The target is a LysR family transcriptional regulator from Periweissella cryptocerci.

Target sequence, possibly a single domain: MKSKDICRGIYYFKEVNMDKTEHMQSFDIRLLYIFSTVAELKSVSRTAEILNLSQPTITKSIHQLEIFLNMSLFTRNKGMMLTAAGQRAYEHSQYVLKSFETFGQIRSKDI

Starting nanobody, numbered sequentially along the chain: DVQLVESGGGLVQPGGSLRLSCAASESIFSGNPMAWYRQGPGEQRELVAVILPNGKAYYADSVKGRFTISRDNAKNMVYLLMSNLRPEDTAVYYCNRLSMGPWGQGTQVTVSS

Backbone model:
Amino acid sequence: MKSKDICRGIYYFKEVNMDKTEHMQSFDIRLLYIFSTVAELKSVSRTAEILNLSQPTITKSIHQLEIFLNMSLFTRNKGMMLTAAGQRAYEHSQYVLKSFETFGQIRSKDI
Amino acid sequence: DVQLVESGGGLVQPGGSLRLSCAASESIFSGNPMAWYRQGPGEQRELVAVILPNGKAYYADSVKGRFTISRDNAKNMVYLLMSNLRPEDTAVYYCNRLSMGPWGQGTQVTVSS
């Protein structure tokens, strides 16, 4: 491995930074919720039923999140098993979703 | 603020029953799917059961037919009735809103002779 690649690993996002506005526009917090729910239920069809969405909507949402993160979140094998990257994304998604929920609660109690 | 408080765990013999309880704040509970999870020794946390606001329930295959999840929307309570318990059900059980963390302390269930 070249030292340049190692030293710039942390700044890999910088090289993609040129479409930062478009990158941000592709993100919706619902992508994280849908992803997290599929990860826990291990089923697109059950997730669709519980969230009252279509299965194509679930699949599209997962694909959009994979594009956003530039990584594969589930293995290609049968079942909805997380990749190693998917496991890390799931763990981070929990903190993002909790922070978003906390943000939504500040309006009436804190004002 | 919090608040999820799990209770009702304990030591039981194989074949026994326990009823776990979860008291949740209105902001966590109201209108949300609620769930029980468990984490056994050296294992990853796994989903056990889900209950929707309308009372429809879903179960992991490992507990289907033995566990019953329920909710009391007036009291913001979720319950897990565990029957015919097996040693492999030994775990810390956690209650939460589906697909959201962080986790509370949970309640320990130990199934042993």

Every structure and every change in binding described here is a computed prediction, with nothing measured in the lab.

## Mutant 1

Do P33->L in CDR1 and R97->H in CDR3 together give the target a stronger predicted partner than the starting nanobody?

Prediction: No, a far weaker one. The model cannot place this mutant with confidence. The binder's P33 has no lasting contact to lose, but its R97 forms a salt bridge with target E101, which a shorter, mostly neutral histidine would struggle to keep. Either swap could be responsible.

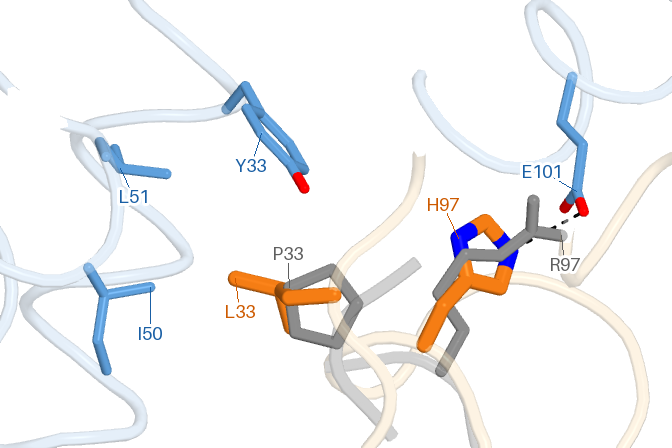
R97->H and P33->L near target Y33, I50, L51 and E101, with old side chains gray, new ones orange and target residues blue. Each close-up shows one of several predicted models, with close polar atoms joined by dashes; the text counts only contacts that most of the models share.

## Mutant 2

Is I28->V, in CDR1, worth pursuing?

Prediction: Not for binding, which looks unchanged. Neither side chain stays in contact with the target, so removing one carbon probably matters little. The binder's S99 loses a backbone hydrogen bond to target E40 at no evident cost.

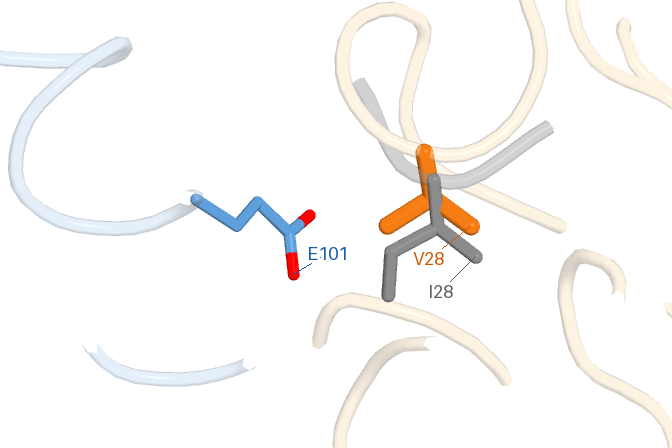
I28->V with target E101.

## Mutant 3

Which way does G101->L, in CDR3, shift predicted affinity?

Prediction: Neither way, to any clear degree. Glycine's backbone hydrogen-bonds to target Q94, whereas leucine rests against that residue. The backbone bond from binder S99 to target E40 also goes. Gains and losses may cancel, and the starting nanobody remains the best design so far.

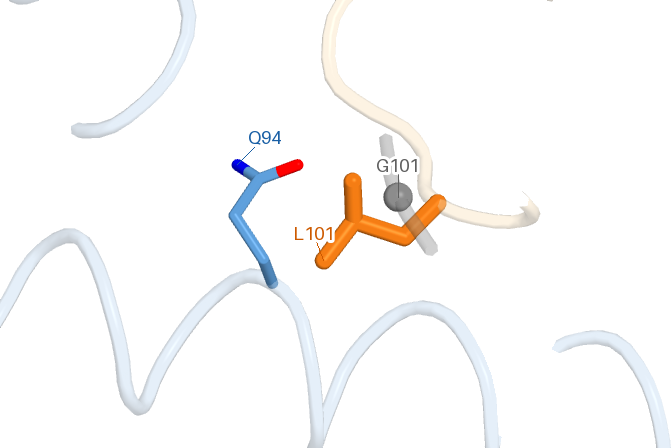
G101->L with target Q94.

## Mutant 4

True or false: L52->F, in CDR2, is expected to weaken binding?

Prediction: True, and by a lot. Leucine only grazes target I50, and with phenylalanine the model finds no convincing arrangement of the complex. A rigid aromatic ring may need more room than this spot offers.

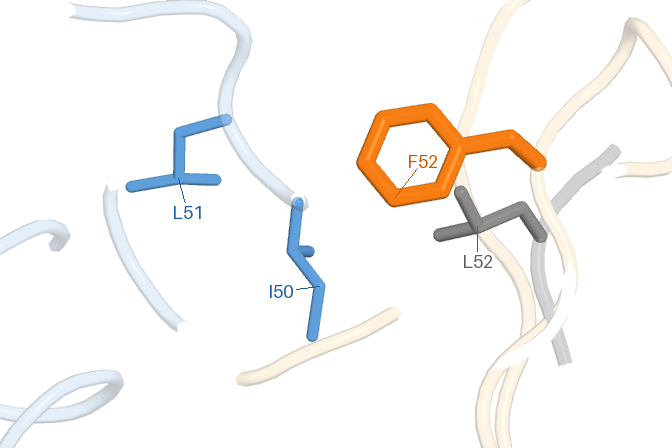
L52->F with target I50 and L51.

## Mutant 5

Would N54->D in CDR2, together with S99->A in CDR3, make the binder better?

Prediction: Probably, yes. Binder position 54 stays clear of the target either way. Alanine at 99 gives up serine's hydrogen bond to target T37, but still nestles against target Y33, S36 and T37 and keeps the backbone bonds to E40 and Q94. The binder's L98 gains a backbone bond to target Y33.

The contacts point to alanine, although the swaps are not tested separately. Both carry forward in the best design so far.

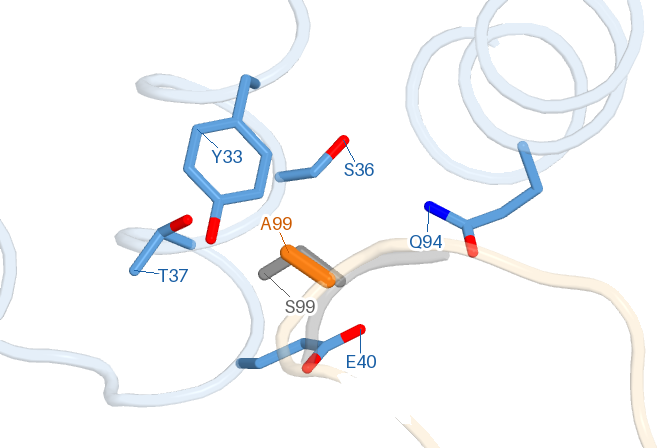
S99->A with target Y33, S36, T37, E40 and Q94.

## Mutant 6

Does L52->A, in CDR2, give the target a stronger predicted partner than the best design so far?

Prediction: Yes, a stronger one. Alanine touches target I50, as leucine does in the preceding design, and the binder's P33 now reaches it too. Binder Y58 shifts from target I50 to L41, which binder L47 leaves. A smaller side chain plausibly lets the loops settle around I50, consistent with phenylalanine's poor showing. This swap is kept.

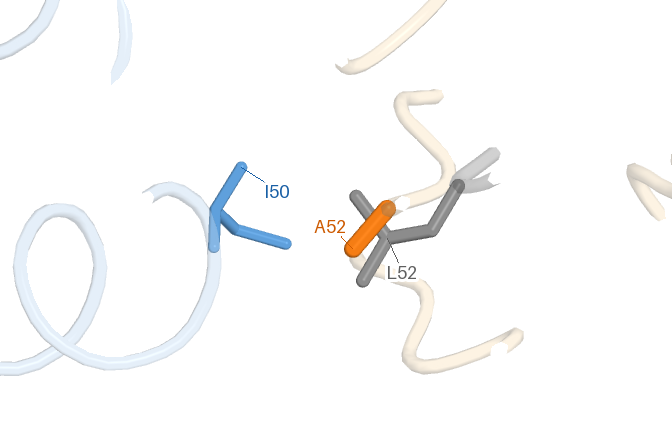
L52->A with target I50.

## Mutant 7

Is Y58->H, in CDR2, worth pursuing?

Prediction: Not for binding, which stays about level. Tyrosine lies against target L41 and R46 and hydrogen-bonds to R46. Histidine lies against R46 and I50 and bonds to E49 instead. One polar ring seems able to replace another by changing partners.

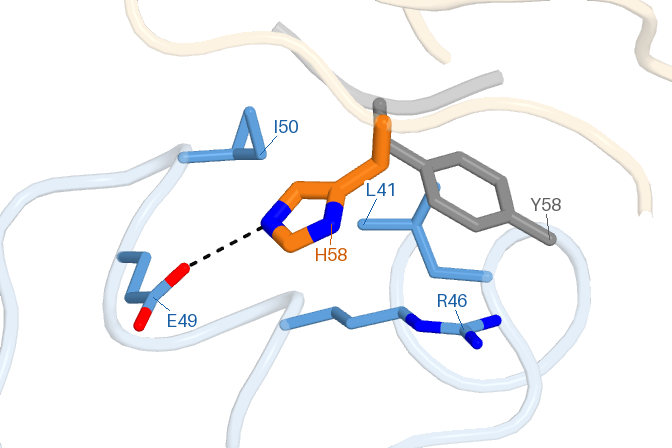
Y58->H with target L41, R46, E49 and I50.

## Mutant 8

In which direction does L98->H, in CDR3, move predicted affinity?

Prediction: Sharply downward. Leucine touches target T37, and its backbone bonds to target Y33. Histidine keeps T37 and gains a hydrogen bond to target E40, but the backbone bond is lost, and binder A99 comes away from target S36 and T37. The new bond apparently cannot pay for unseating the loop.

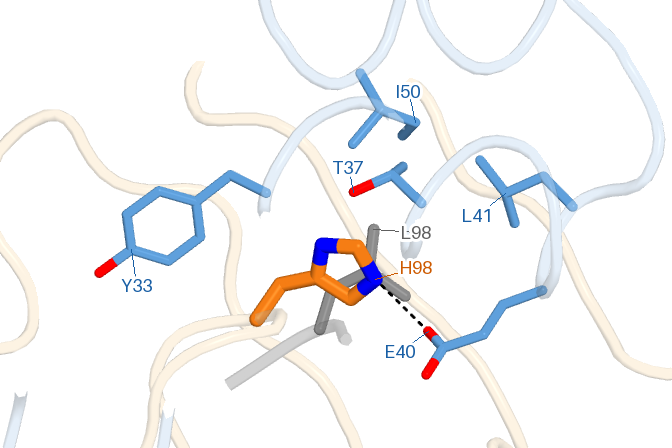
L98->H with target Y33, T37, E40, L41 and I50.

## Mutant 9

True or false: P33->N, in CDR1, makes a weaker binder in the model?

Prediction: True, a much weaker one. Asparagine still touches target I50, but the binder's V50 and A52 no longer do, and its L98 loses the backbone bond to target Y33. Binder K64 also ends up near target R46, positive beside positive. Proline's rigid, nonpolar ring may hold this whole patch in shape.

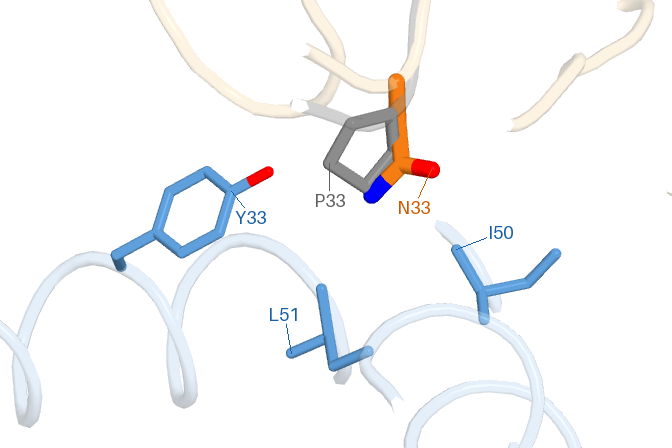
P33->N with target Y33, I50 and L51.

## Mutant 10

Would V50->L in CDR2, combined with A99->L in CDR3, improve the binder?

Prediction: Probably not; it looks far worse. Both leucines touch more of the target: position 50 adds L41, while position 99 adds E40 and a backbone bond to Q94. Yet the binder's framework Y37 loses all contact with target E40, including a hydrogen bond. The extra bulk may displace it, though we cannot say which swap is to blame.

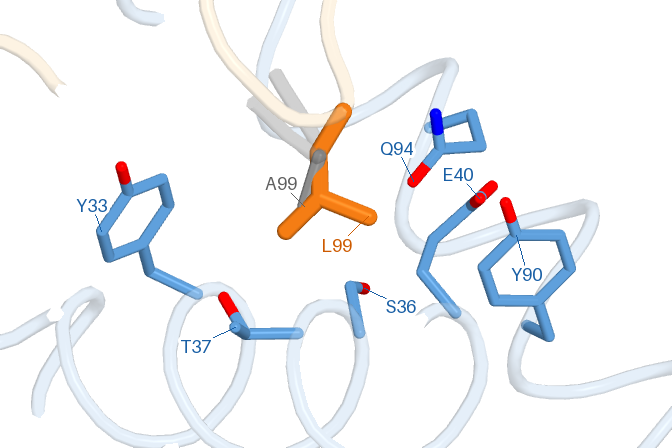
A99->L with target Y33, S36, T37, E40, Y90 and Q94.

## Mutant 11

Does A99->R, in CDR3, offer the target a stronger predicted partner than the best design so far?

Prediction: No, a far weaker one. Arginine forms a salt bridge with target E101 but abandons target S36 and T37, and binder M100 slips off target Y33 and L97. A site that suits alanine probably cannot house so long a side chain, even with an opposite charge within reach.

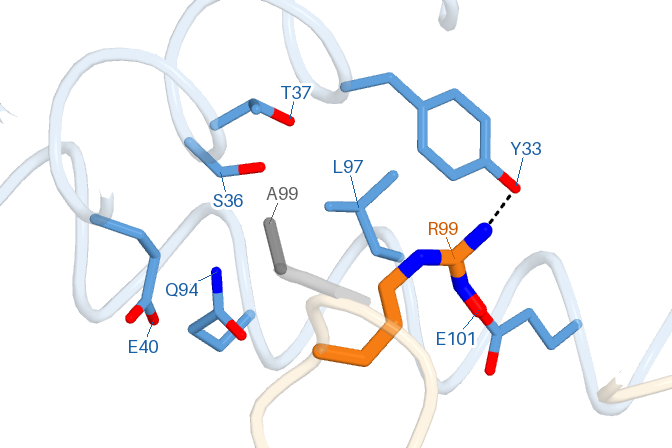
A99->R with target Y33, S36, T37, E40, Q94, L97 and E101.

## Mutant 12

Is the pairing of P33->Q in CDR1 and A99->V in CDR3 worth pursuing?

Prediction: No, it binds worse. Glutamine keeps target I50 and adds a hydrogen bond to target Y33, while valine preserves alanine's contacts. However, binder A52 leaves target I50, and binder L98 loses both its backbone bond to target Y33 and its contact with T37. This echoes P33->N, but valine's added bulk could also contribute.

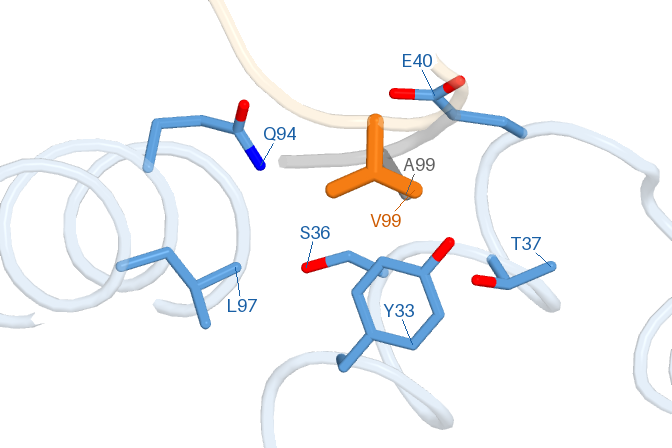
A99->V with target Y33, S36, T37, E40, Q94 and L97.

## Mutant 13

Does S27->D, in CDR1, push predicted affinity up or down?

Prediction: Neither; it likely stays put. Serine just brushes target E101 and Q105, whereas aspartate hydrogen-bonds to Q105. At the edge of an interface, where water competes for polar groups, such a bond often gains little.

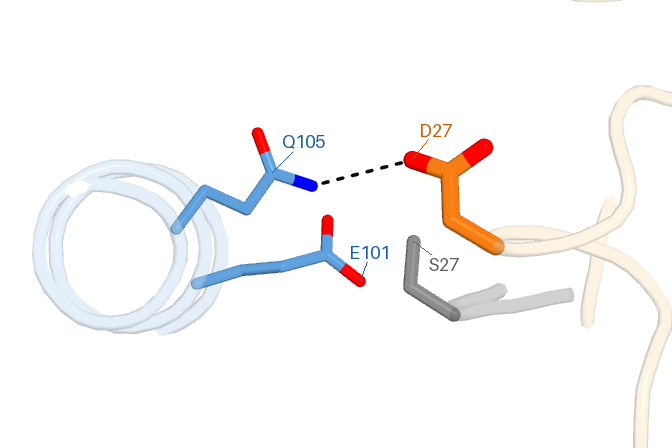
S27->D with target E101 and Q105.

## Mutant 14

True or false: Y58->L, in CDR2, lowers the expected affinity?

Prediction: False; it hardly shifts. Leucine gives up the hydrogen bond to target R46 but stays against that residue, and trades target L41 for I50. Taken with histidine, this suggests that the position needs neither a ring nor a hydrogen bond.

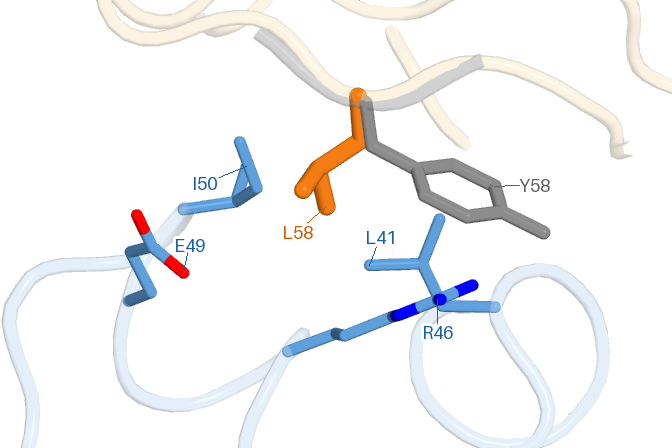
Y58->L with target L41, R46, E49 and I50.

## Mutant 15

Would A52->V in CDR2, with R97->F in CDR3, make a better binder?

Prediction: Probably not; it looks much worse. Valine touches target I50 just as alanine does. Phenylalanine forfeits the salt bridge to target E101 and only skims target K98. The lost charge pair is a natural suspect, but enlarging binder position 52 may hurt as well.

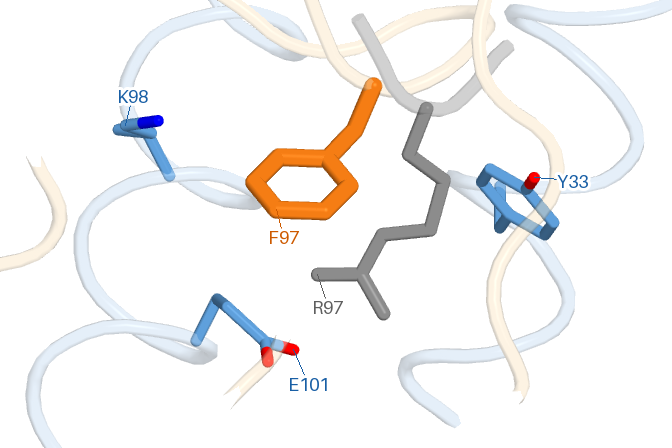
R97->F with target Y33, K98 and E101.

## Mutant 16

Does S27->Q, in CDR1, give the target a stronger predicted partner than the best design so far?

Prediction: No, an equivalent one. Glutamine reaches farther than serine, hydrogen-bonding to target E101 and leaning on Q105. As with aspartate, an extra polar contact here seems to count for little. Mutant 6 remains the best design so far.

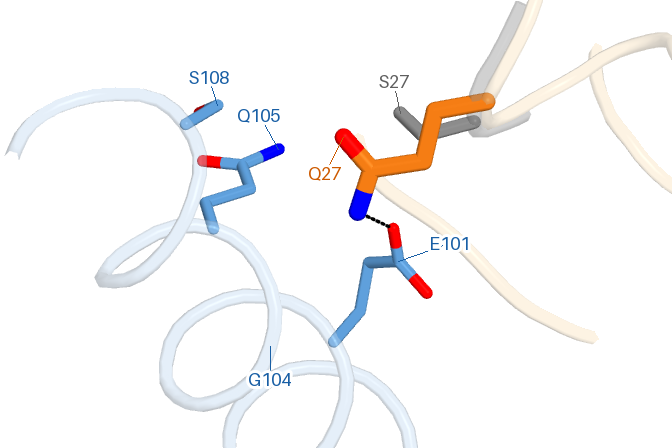
S27->Q with target E101, G104, Q105 and S108.

## Mutant 17

Is R97->K, in CDR3, worth pursuing?

Prediction: Yes, it binds better. Lysine keeps the salt bridge to target E101 and also lies against target Y33. Three more binder residues gain contacts: I28 with target E101, L47 with target E40 and W103 with target K98. A slimmer side chain with the same charge may allow a closer fit. The swap joins the best design so far.

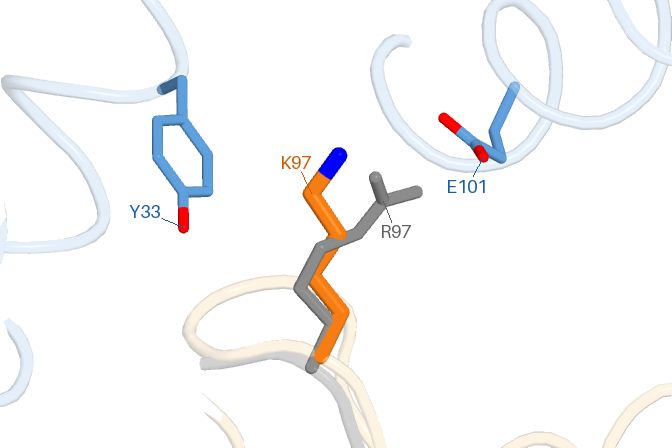
R97->K with target Y33 and E101.

## Mutant 18

Which way does L98->F, in CDR3, shift predicted affinity?

Prediction: Downward. Phenylalanine keeps the backbone bond to target Y33 and the contact with T37, and adds target E40, L41 and I50. Only binder K56's contact with target E49 is lost, so the contacts do not readily explain the drop. Given histidine's result, a flat ring may fit here less well than leucine.

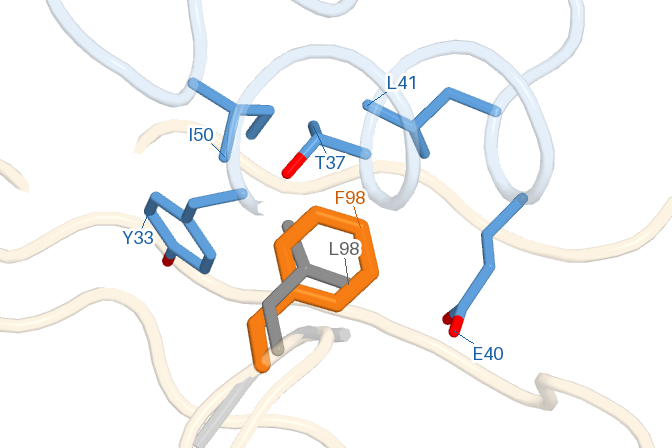
L98->F with target Y33, T37, E40, L41 and I50.

## Mutant 19

True or false: I28->F in CDR1, together with A52->D in CDR2, is expected to weaken the binder?

Prediction: True. Phenylalanine touches target E101 as isoleucine does, but aspartate makes only glancing contact with target E49 and I50. Binder K97 and L98 both lose their hold on target Y33. A negative charge beside an acidic residue and a hydrophobic one is a plausible cause, though this pairing cannot isolate it.

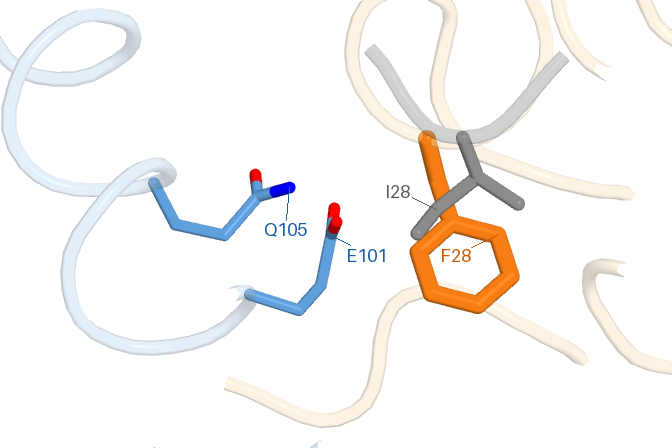
I28->F with target E101 and Q105.

## What the target wants

The best design overall is mutant 17, which carries L52->A, N54->D, R97->K and S99->A. It is predicted to bind far better than the starting nanobody, with a confidently modelled interface.

Final sequence: DVQLVESGGGLVQPGGSLRLSCAASESIFSGNPMAWYRQGPGEQRELVAVIAPDGKAYYADSVKGRFTISRDNAKNMVYLLMSNLRPEDTAVYYCNKLAMGPWGQGTQVTVSS

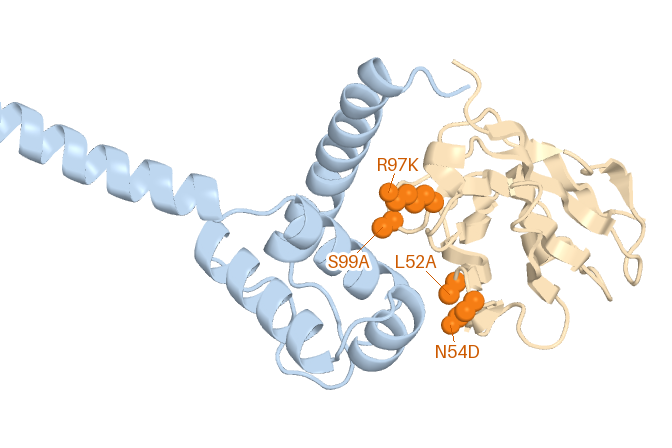
The whole final complex, with the target pale blue, the binder pale orange and the side chains that differ from the start as orange spheres.

The predictions favor a compact CDR3 against the target's helices. Binder position 97 does best with a positive charge for target E101, lysine more than arginine. Position 98 prefers leucine, beside target T37 and with its backbone bonded to target Y33. Position 99 favors a small residue, such as alanine, against target Y33 and S36. Binder M100 covers target L97, while framework Y37 hydrogen-bonds to target E40.

Around target I50, the predictions favor small nonpolar side chains: the binder's P33, V50 and A52. Binder positions 27 and 58 tolerate the alternatives tried, and D54 is carried along without an established role.

The modelled results argue against replacing the binder's P33, putting bulk at 52 or 99, or placing a ring at 98. Removing the charge at 97 or adding an acid at 52 also looks unwise, though both appear only in paired swaps. Above all, the predictions favor keeping these two patches seated over adding a contact that disturbs its neighbors.